# Fitting an antibody to a CsbD family protein

The surface this antibody covers is a mostly helical patch on a CsbD family protein from Saccharibacillus, where acidic side chains lie among a leucine, a lysine and several small residues.

Target sequence: METKVIKGRWNQTQHEAKKQWSKLTEADLAYIDGEKDRLIEKVRERYGHDAEAAELEYKSWASALTTGGNR

Starting antibody Fv: VH: QVQLVQSGAEVKKPGSSVKVSCKASGGTSRFRLFSWVRQAPGQGLEYLGWILATSEFTKYNEKFKGRVTITADKSTSTAYMELSSLRSEDTAVYYCARDDNVGAILHGAPYWGQGTMVTVSS VL: DVVMTQSPLSLPVTLGQPASISCRSSQSLEDEDGELSLYWFQQRPGQSPRRLIYKGSKLDSGVPDRFSGSGSGTDFTLKISRVEAEDVGVYYCMQDLKFTYTFGQGTKLEIK

Predicted complex (target, then binder):
Amino acid sequence: METKVIKGRWNQTQHEAKKQWSKLTEADLAYIDGEKDRLIEKVRERYGHDAEAAELEYKSWASALTTGGNR
Amino acid sequence: QVQLVQSGAEVKKPGSSVKVSCKASGGTSRFRLFSWVRQAPGQGLEYLGWILATSEFTKYNEKFKGRVTITADKSTSTAYMELSSLRSEDTAVYYCARDDNVGAILHGAPYWGQGTMVTVSS
Amino acid sequence: DVVMTQSPLSLPVTLGQPASISCRSSQSLEDEDGELSLYWFQQRPGQSPRRLIYKGSKLDSGVPDRFSGSGSGTDFTLKISRVEAEDVGVYYCMQDLKFTYTFGQGTKLEIK
């Protein structure tokens, strides 16, 4: 799923983000608001990851999200 | 220059679990990602999953849905793959592979272990 | 899922002659920068896979220059300019564009 689509569907995709990164708080998810850079920032903060690791995780997570099968 | 040494062959009964280890040694590059791939006798290569050893972030092949668990121990530079609820079709050589990469991309697994034969027989 | 299809699956070749192996993907393997997320592996009898080619056409260190990779989009080719006895084995194409590995079925190269 592309970054722009994730941003536009954050209400749905934030649940998937919480599944992937269980240390993200509800306040974190609200702050992220579907923005890639903010998601990476909070993953780094909550997990202590370096920037490259967090970005690889984001790309891998995003690549697994579907655009919706009922179209 | 990375060397990957895997644990020895295993013979298992259906319904049991197996845990294979992969220890990285040599090289001075930052180690980030261990992948697991298997090959049934006379068959092709099949991806199982990978782990970022520094973060313990995992990604799995959905075909195995909850049967595969990949972990890592940074202190020993060792990754582990556990496959549960074994079936006869899980008989295969299990390989670990590794990427000594930088950046936020995969580089196609340049380093491979020697393989671990797992035989599941009734 | 990205499906990788190789042809031929069996490739008998006379020593010293060229060999060509085709790989087709179900979707484009080009990333945003035009780089290919395509790889070729050699597996000699009884050995682990060895990466030969990365990013479509880049030759790994220690791989003889008689090996070359080409192609774009969904169609890729591995060529061996002059087959040697040590080239016997199974060759796999692989993609990692979706952060998972998908392999072709393999092409068994034999000396006839």
């Amino acid at each position: 799923m592309e970054t722009k689509v994730i941003k536009g569907r954050w209400n749905q995709t934030q649940h998937e983000a919480k599944k992937q990164w269980s240390k993200l708080t509800e306040a974190d998810l609200a702050y992220i608001d579907g923005e890639k850079d903010r998601l990476i920032e909070k993953v780094r903060e909550r997990y202590g990851h370096d920037a490259e690791a967090a970005e690889l995780e984001y790309k891998s997570w995003a690549s697994a999200l579907t655009t919706g099968g009922n179209r | 220059q990375v060397q990957l040494v895997q644990s020895g062959a295993e013979v298992k009964k259906p319904g049991s679990s197996v845990k294979v280890s992969c220890k990285a040694s040599g090289g001075t590059s930052r180690f980030r990602l261990f992948s697991w791939v298997r090959q049934a006798p006379g068959q092709g290569l099949e991806y199982l999953g990978w782990i970022l050893a520094t973060s313990e972030f995992t990604k799995y092949n959905e075909k195995f849905k909850g049967r595969v668990t990949i972990t890592a121990d940074k202190s020993t530079s060792t990754a582990y793959m556990e496959l549960s609820s074994l079936r006869s079709e899980d008989t295969a050589v299990y390989y670990c592979a590794r990427d000594d990469n930088v950046g936020a991309i995969l580089h196609g697994a340049p380093y491979w272990g020697q393989g671990t034969m797992v035989t599941v027989s009734s | 899922d990205v499906v990788m299809t190789q042809s031929p699956l069996s490739l008998p070749v006379t020593l010293g002659q060229p060999a060509s192996i085709s790989c087709r993907s179900s979707q484009s393997l080009e990333d945003e920068d035009g780089e290919l997320s395509l790889y070729w592996f050699q597996q000699r009898p009884g050995q682990s896979p060895r990466r030969l080619i990365y990013k479509g056409s880049k030759l790994d260190s220690g791989v003889p220059d008689r090996f070359s990779g080409s192609g774009s989009g969904t169609d890729f080719t591995l060529k061996i300019s002059r087959v040697e006895a040590e080239d016997v084995g199974v060759y796999y194409c692989m993609q990692d564009l979706k952060f998972t590995y998908t392999f072709g079925q393999g092409t068994k190269l034999e000396i006839k």

Numbering runs sequentially along each chain. Antibody residues are marked VH or VL, and unmarked residues belong to the target. All structures and effects come from comparing computed models, and none is measured.

At the start, CDR-H2 lies over A53, L56, E57 and S60, CDR-H3 and CDR-L3 meet around L56 and K59, and VH R30 pairs with D50 and E52. Each variant is made from, and compared with, the best design so far, called the template.

## 1. VH F57Q

Problem: VH F57, in CDR-H2, rests against Q20, W21, E57 and S60. What happens with glutamine there?

Solution: Predicted affinity decreases. The variant cannot be placed reliably, but losing a nonpolar surface is a plausible cause.

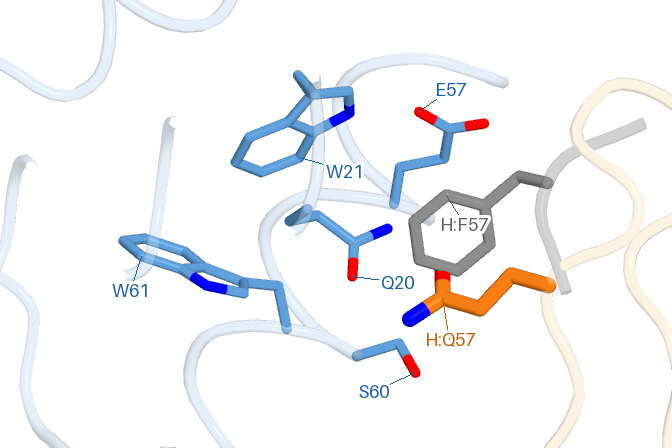
VH F57Q near Q20, W21, E57 and S60, with the old side chain gray, the new one orange and target residues blue. Throughout, dashed lines are the polar contacts of just the one model drawn; the text follows the consensus of the predictions, so the two can differ.

## 2. VH F57K

Problem: The same ring touches the acidic E57. How does lysine fare in its place?

Solution: It comes out far behind in the prediction, with no dependable binding geometry. Any attraction to E57 apparently fails to repay the loss of hydrophobic contact.

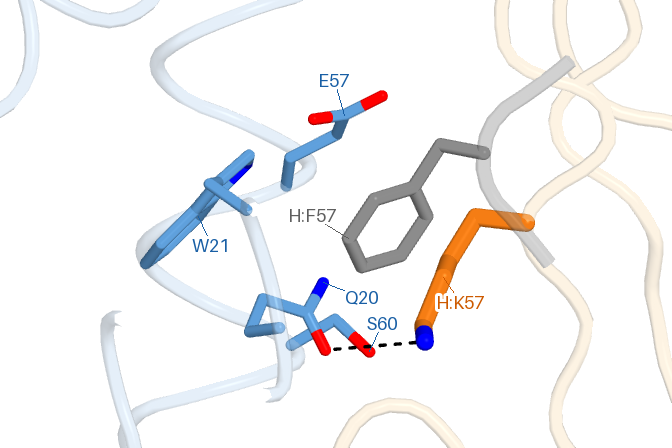
VH F57K beside Q20, W21, E57 and S60.

## 3. VL T100R

Problem: VL T100, in CDR-L3, has no lasting contact with the target. What does a long, positive arginine do?

Solution: The mutation is predicted to be neutral and is not kept. Arginine finds no steady partner either.

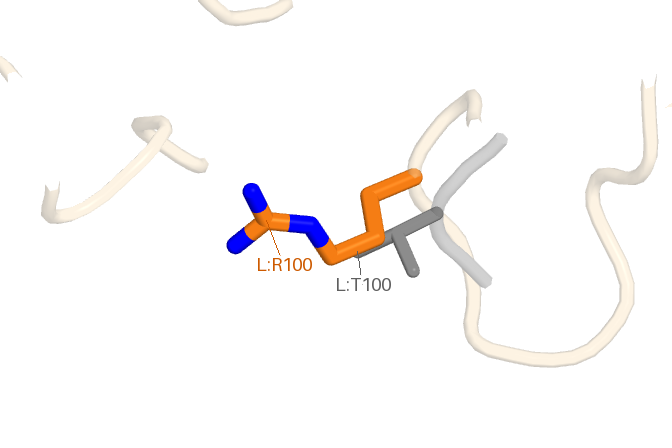
VL T100R, with no target residue near enough to draw.

## 4. VH A104Y

Problem: VH A104, in CDR-H3, nestles against E55, L56 and K59, and its backbone hydrogen-bonds to K59. How does tyrosine compare?

Solution: Predicted affinity is lower. The model settles on no clear arrangement, though the ring may be too large for this spot.

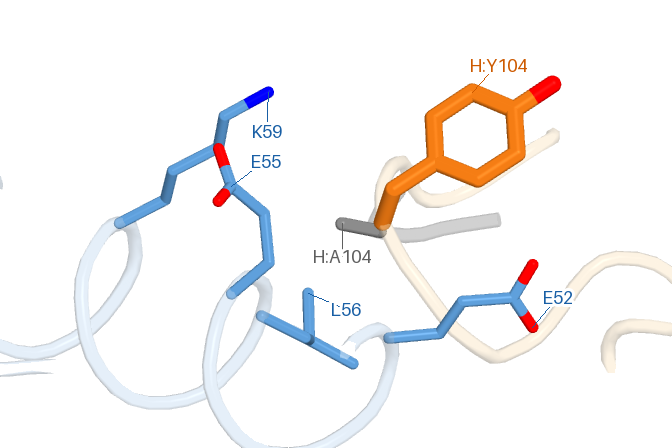
VH A104Y among E52, E55, L56 and K59.

## 5. VH F57Q and VH D100A

Problem: Glutamine again replaces the ring beside Q20 and W21, while VH D100, which has no stable target contact, becomes alanine. What is the joint effect?

Solution: The pair is predicted to be strongly deleterious, and its placement is uncertain. The loss exceeds that of glutamine alone, so VH D100 may matter indirectly, perhaps by shaping CDR-H3.

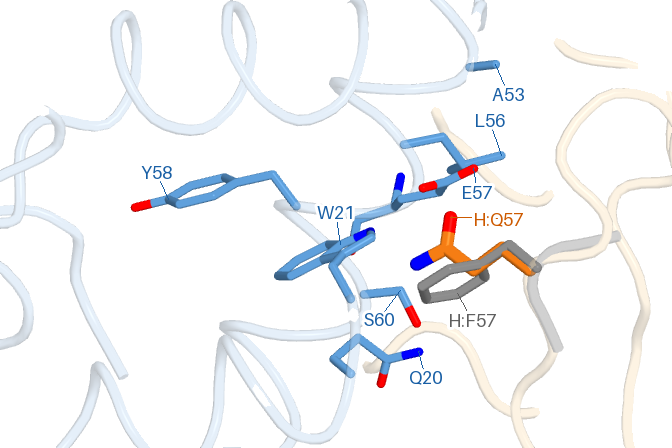
VH F57Q, overlaid on the template's pose, near Q20, W21, E57 and S60.

## 6. VH F57K and VH K59S

Problem: VH K59 hydrogen-bonds to the side chain and backbone of S60, which VH F57 also touches. What if they become serine and lysine, respectively?

Solution: Predicted affinity decreases sharply, and no trustworthy structure emerges. VH F57K alone already costs a great deal, so the serine's share is unclear.

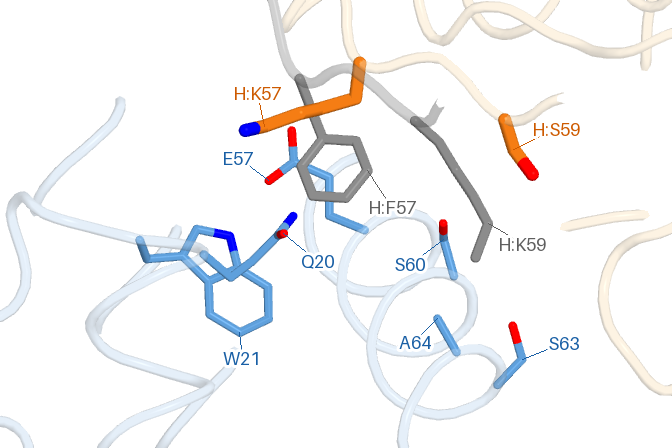
VH F57K and VH K59S near W21, E57, S60 and S63.

## 7. VH A104M

Problem: Methionine is more flexible than tyrosine. How does it do in the alanine's place against E55, L56 and K59?

Solution: This variant comes out behind in the prediction. Its contacts are unresolved, but a second setback with a larger residue suggests limited room.

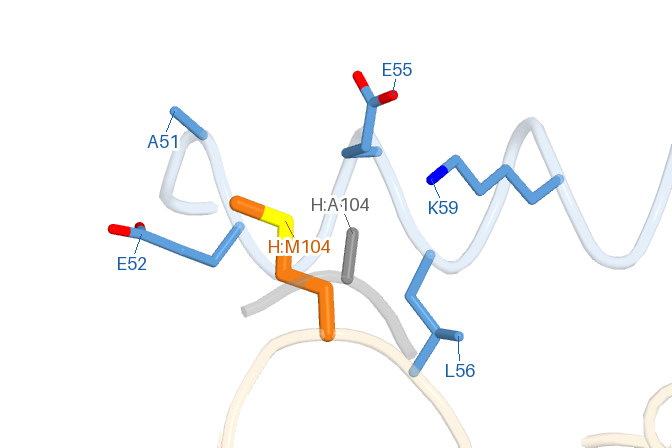
VH A104M beside E52, E55, L56 and K59.

## 8. VH S55G and VH N101T

Problem: VH S55 touches H49 and hydrogen-bonds to E57, whereas VH N101 has no consistent target partner. What follows from glycine at the first and threonine at the second?

Solution: Predicted affinity increases, and this variant becomes the template. The glycine gives up the serine's contacts, VH T101 settles against L56, and VH R32 gains a salt bridge to D50. Threonine's methyl group may suit the leucine, and glycine may relax the CDR-H2 turn, but neither mutation can be credited alone.

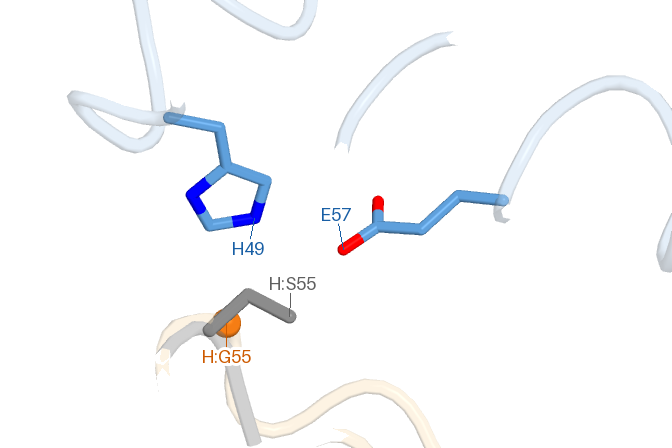
VH S55G near H49 and E57.

## 9. VH G103N and VH A104F

Problem: The backbone of VH G103 hydrogen-bonds to E52, and VH A104 meets E55, L56 and K59. How do asparagine and phenylalanine fare here?

Solution: Together they are predicted to be damaging. The asparagine loses the E52 bond and only grazes K59. The phenylalanine keeps the backbone bond to K59 but trades L56 for E52. Added bulk probably shifts the loop off the leucine.

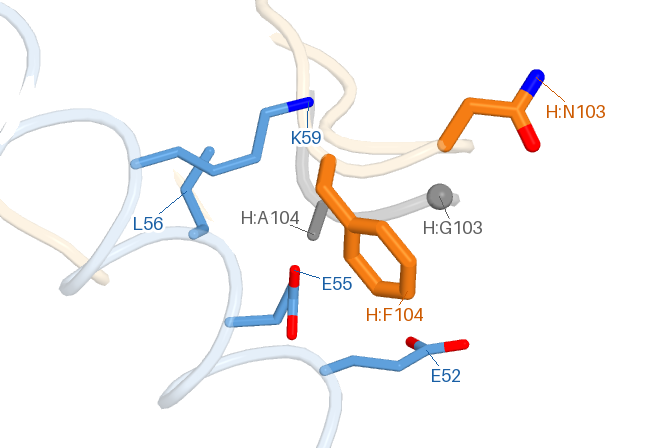
VH G103N and VH A104F with E52, E55, L56 and K59.

## 10. VH F57I

Problem: VH F57 still lies against Q20, W21, E57 and S60. What does the smaller, branched isoleucine do?

Solution: It is predicted to be beneficial and joins the template. Isoleucine contacts H49, A53 and E57, and VH W50 gains L56, while VH L52 loses E57 and VH G103 loses its bond to E52. Given the glutamine and lysine results, the position seems to favor hydrophobicity without needing a ring.

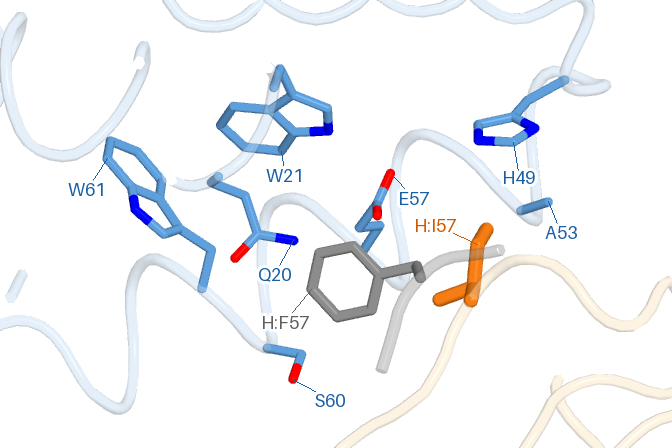
VH F57I with Q20, W21, H49, A53 and E57.

## 11. VH T101F

Problem: In this template, VH T101 touches L56 and also hydrogen-bonds to E52. How does phenylalanine compare?

Solution: Predicted affinity is much lower. The ring reaches E52, A53 and L56, but the threonine's hydrogen bond disappears, VH L52 loses A53 and L56, and VH I57 loses H49. VH L52 regains E57 and VH G103 regains E52, yet the ring appears to crowd CDR-H2 off its nonpolar footing.

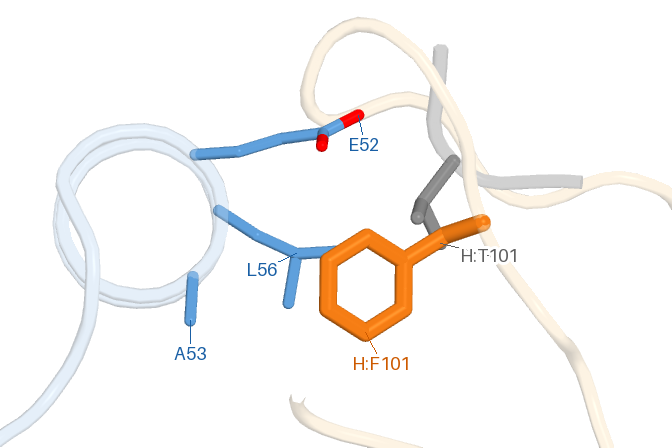
VH T101F against E52, A53 and L56.

## 12. VH T101F and VH I105Y

Problem: VH I105 only brushes L56 and K59. What if it becomes tyrosine while phenylalanine again replaces the threonine at E52 and L56?

Solution: The combination comes out far behind in the prediction. Tyrosine leans on K59 and hydrogen-bonds to it, VH T54 bonds to H49, and VH E56 pairs with K23. However, VH W50 and VH L52 both leave L56, and the latter also leaves A53. The new polar contacts seem unable to offset the phenylalanine's disruption.

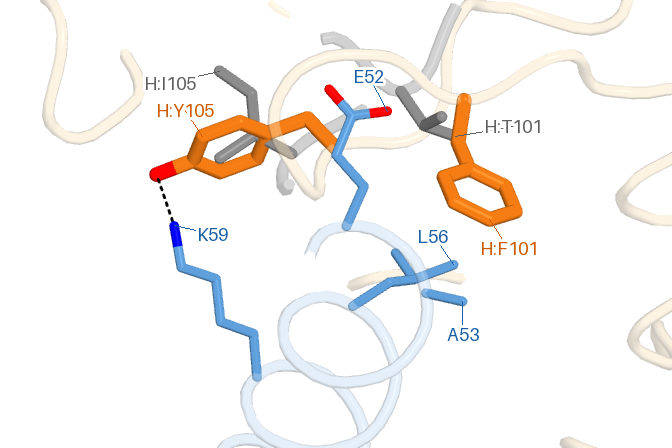
VH T101F and VH I105Y with E52, A53, L56 and K59.

## 13. VL E32Q

Problem: VL E32, in CDR-L1, forms a salt bridge with the target's K59. What happens when glutamine removes the charge?

Solution: The mutation is predicted to be tolerated, with no clear gain, so the template stays. The bridge vanishes, suggesting that it contributes little, as is common for ion pairs exposed to water.

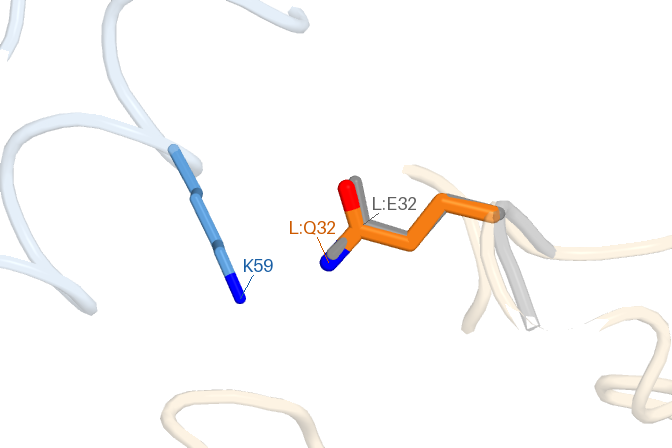
VL E32Q beside the target's K59.

## 14. VH R32G

Problem: VH R32, in CDR-H1, forms salt bridges with D50 and E52. What is the effect of glycine?

Solution: Predicted affinity decreases greatly, and the antibody has no well-defined placement. Arginine probably anchors this acidic patch, although glycine could also loosen the loop.

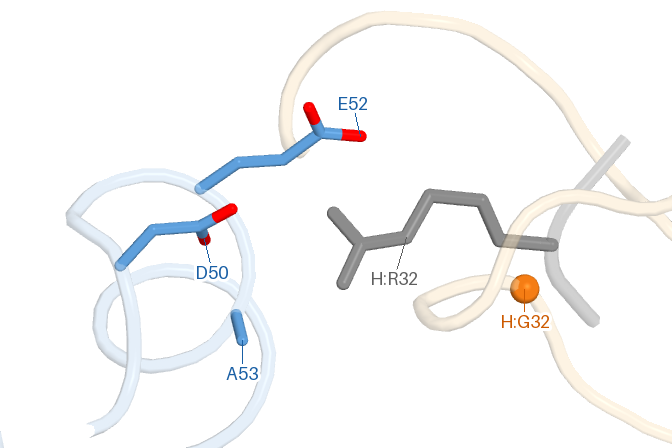
VH R32G near D50, E52 and A53.

## 15. VH G103E and VH A104W

Problem: Both backbones now hydrogen-bond to K59, and the alanine also fits against E55 and L56. How do glutamate and tryptophan fare?

Solution: They are predicted to be severely damaging. No reliable structure shows why, but bulk and an added negative charge near E52 and E55 are both plausible causes.

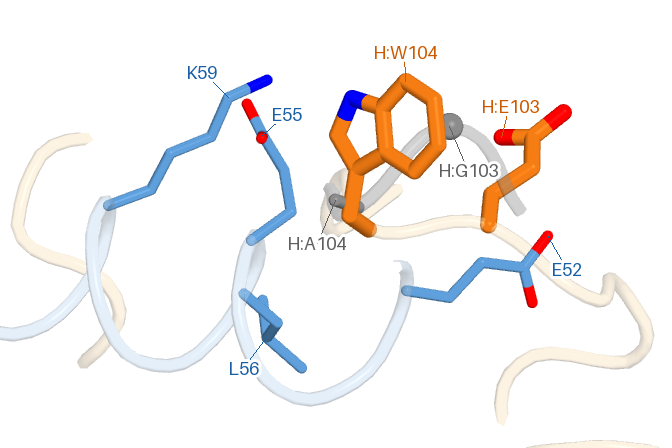
VH G103E and VH A104W among E52, E55, L56 and K59.

## 16. VH G103Q

Problem: What if only VH G103, with its backbone bond to K59, changes, this time to uncharged glutamine?

Solution: Predicted affinity is far lower. The backbone bonds to E52 instead. Earlier templates have that bond too, so the switch hardly explains the loss; the loop may need glycine's small size or flexibility.

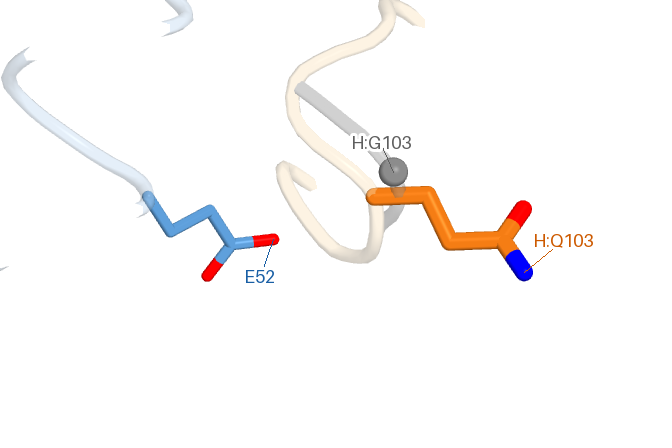
VH G103Q next to E52.

## The resulting design

The best design is variant 10, carrying VH S55G, VH F57I and VH N101T. It comes out far ahead of the start in the prediction, with a confidently modelled interface.

Final sequence: VH: QVQLVQSGAEVKKPGSSVKVSCKASGGTSRFRLFSWVRQAPGQGLEYLGWILATGEITKYNEKFKGRVTITADKSTSTAYMELSSLRSEDTAVYYCARDDTVGAILHGAPYWGQGTMVTVSS VL: DVVMTQSPLSLPVTLGQPASISCRSSQSLEDEDGELSLYWFQQRPGQSPRRLIYKGSKLDSGVPDRFSGSGSGTDFTLKISRVEAEDVGVYYCMQDLKFTYTFGQGTKLEIK

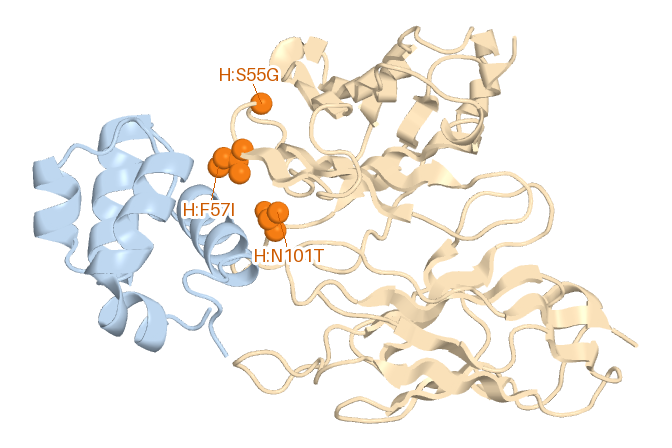
The whole final complex, with the target pale blue, the antibody pale orange and the mutated side chains as orange spheres.

## What this target wants

The predictions favor close nonpolar cover of L56, supplied by VH W50, VH L52, VH T101, VH A104 and VL F99. Beside it, VH 57 does best with a hydrophobic side chain, isoleucine ahead of phenylalanine. Threonine at VH 101 serves both L56 and E52, though its gain is seen only alongside glycine at VH 55.

Among charged contacts, the predictions favor arginine at VH 32, facing D50 and E52, while the charge at VL 32 appears dispensable. They also favor a small CDR-H3 tip, with VH G103 and VH A104 offering their backbones to the target's K59. Hydrogen bonds from VH K59 to S60 and from the VL K98 backbone to S63 complete the interface, though neither is tested alone.

The changes to avoid, by these predictions, are polar or charged residues at VH 57, a bulky ring at VH 101, larger side chains at VH 103 or VH 104, and the loss of VH R32 or, probably, VH D100.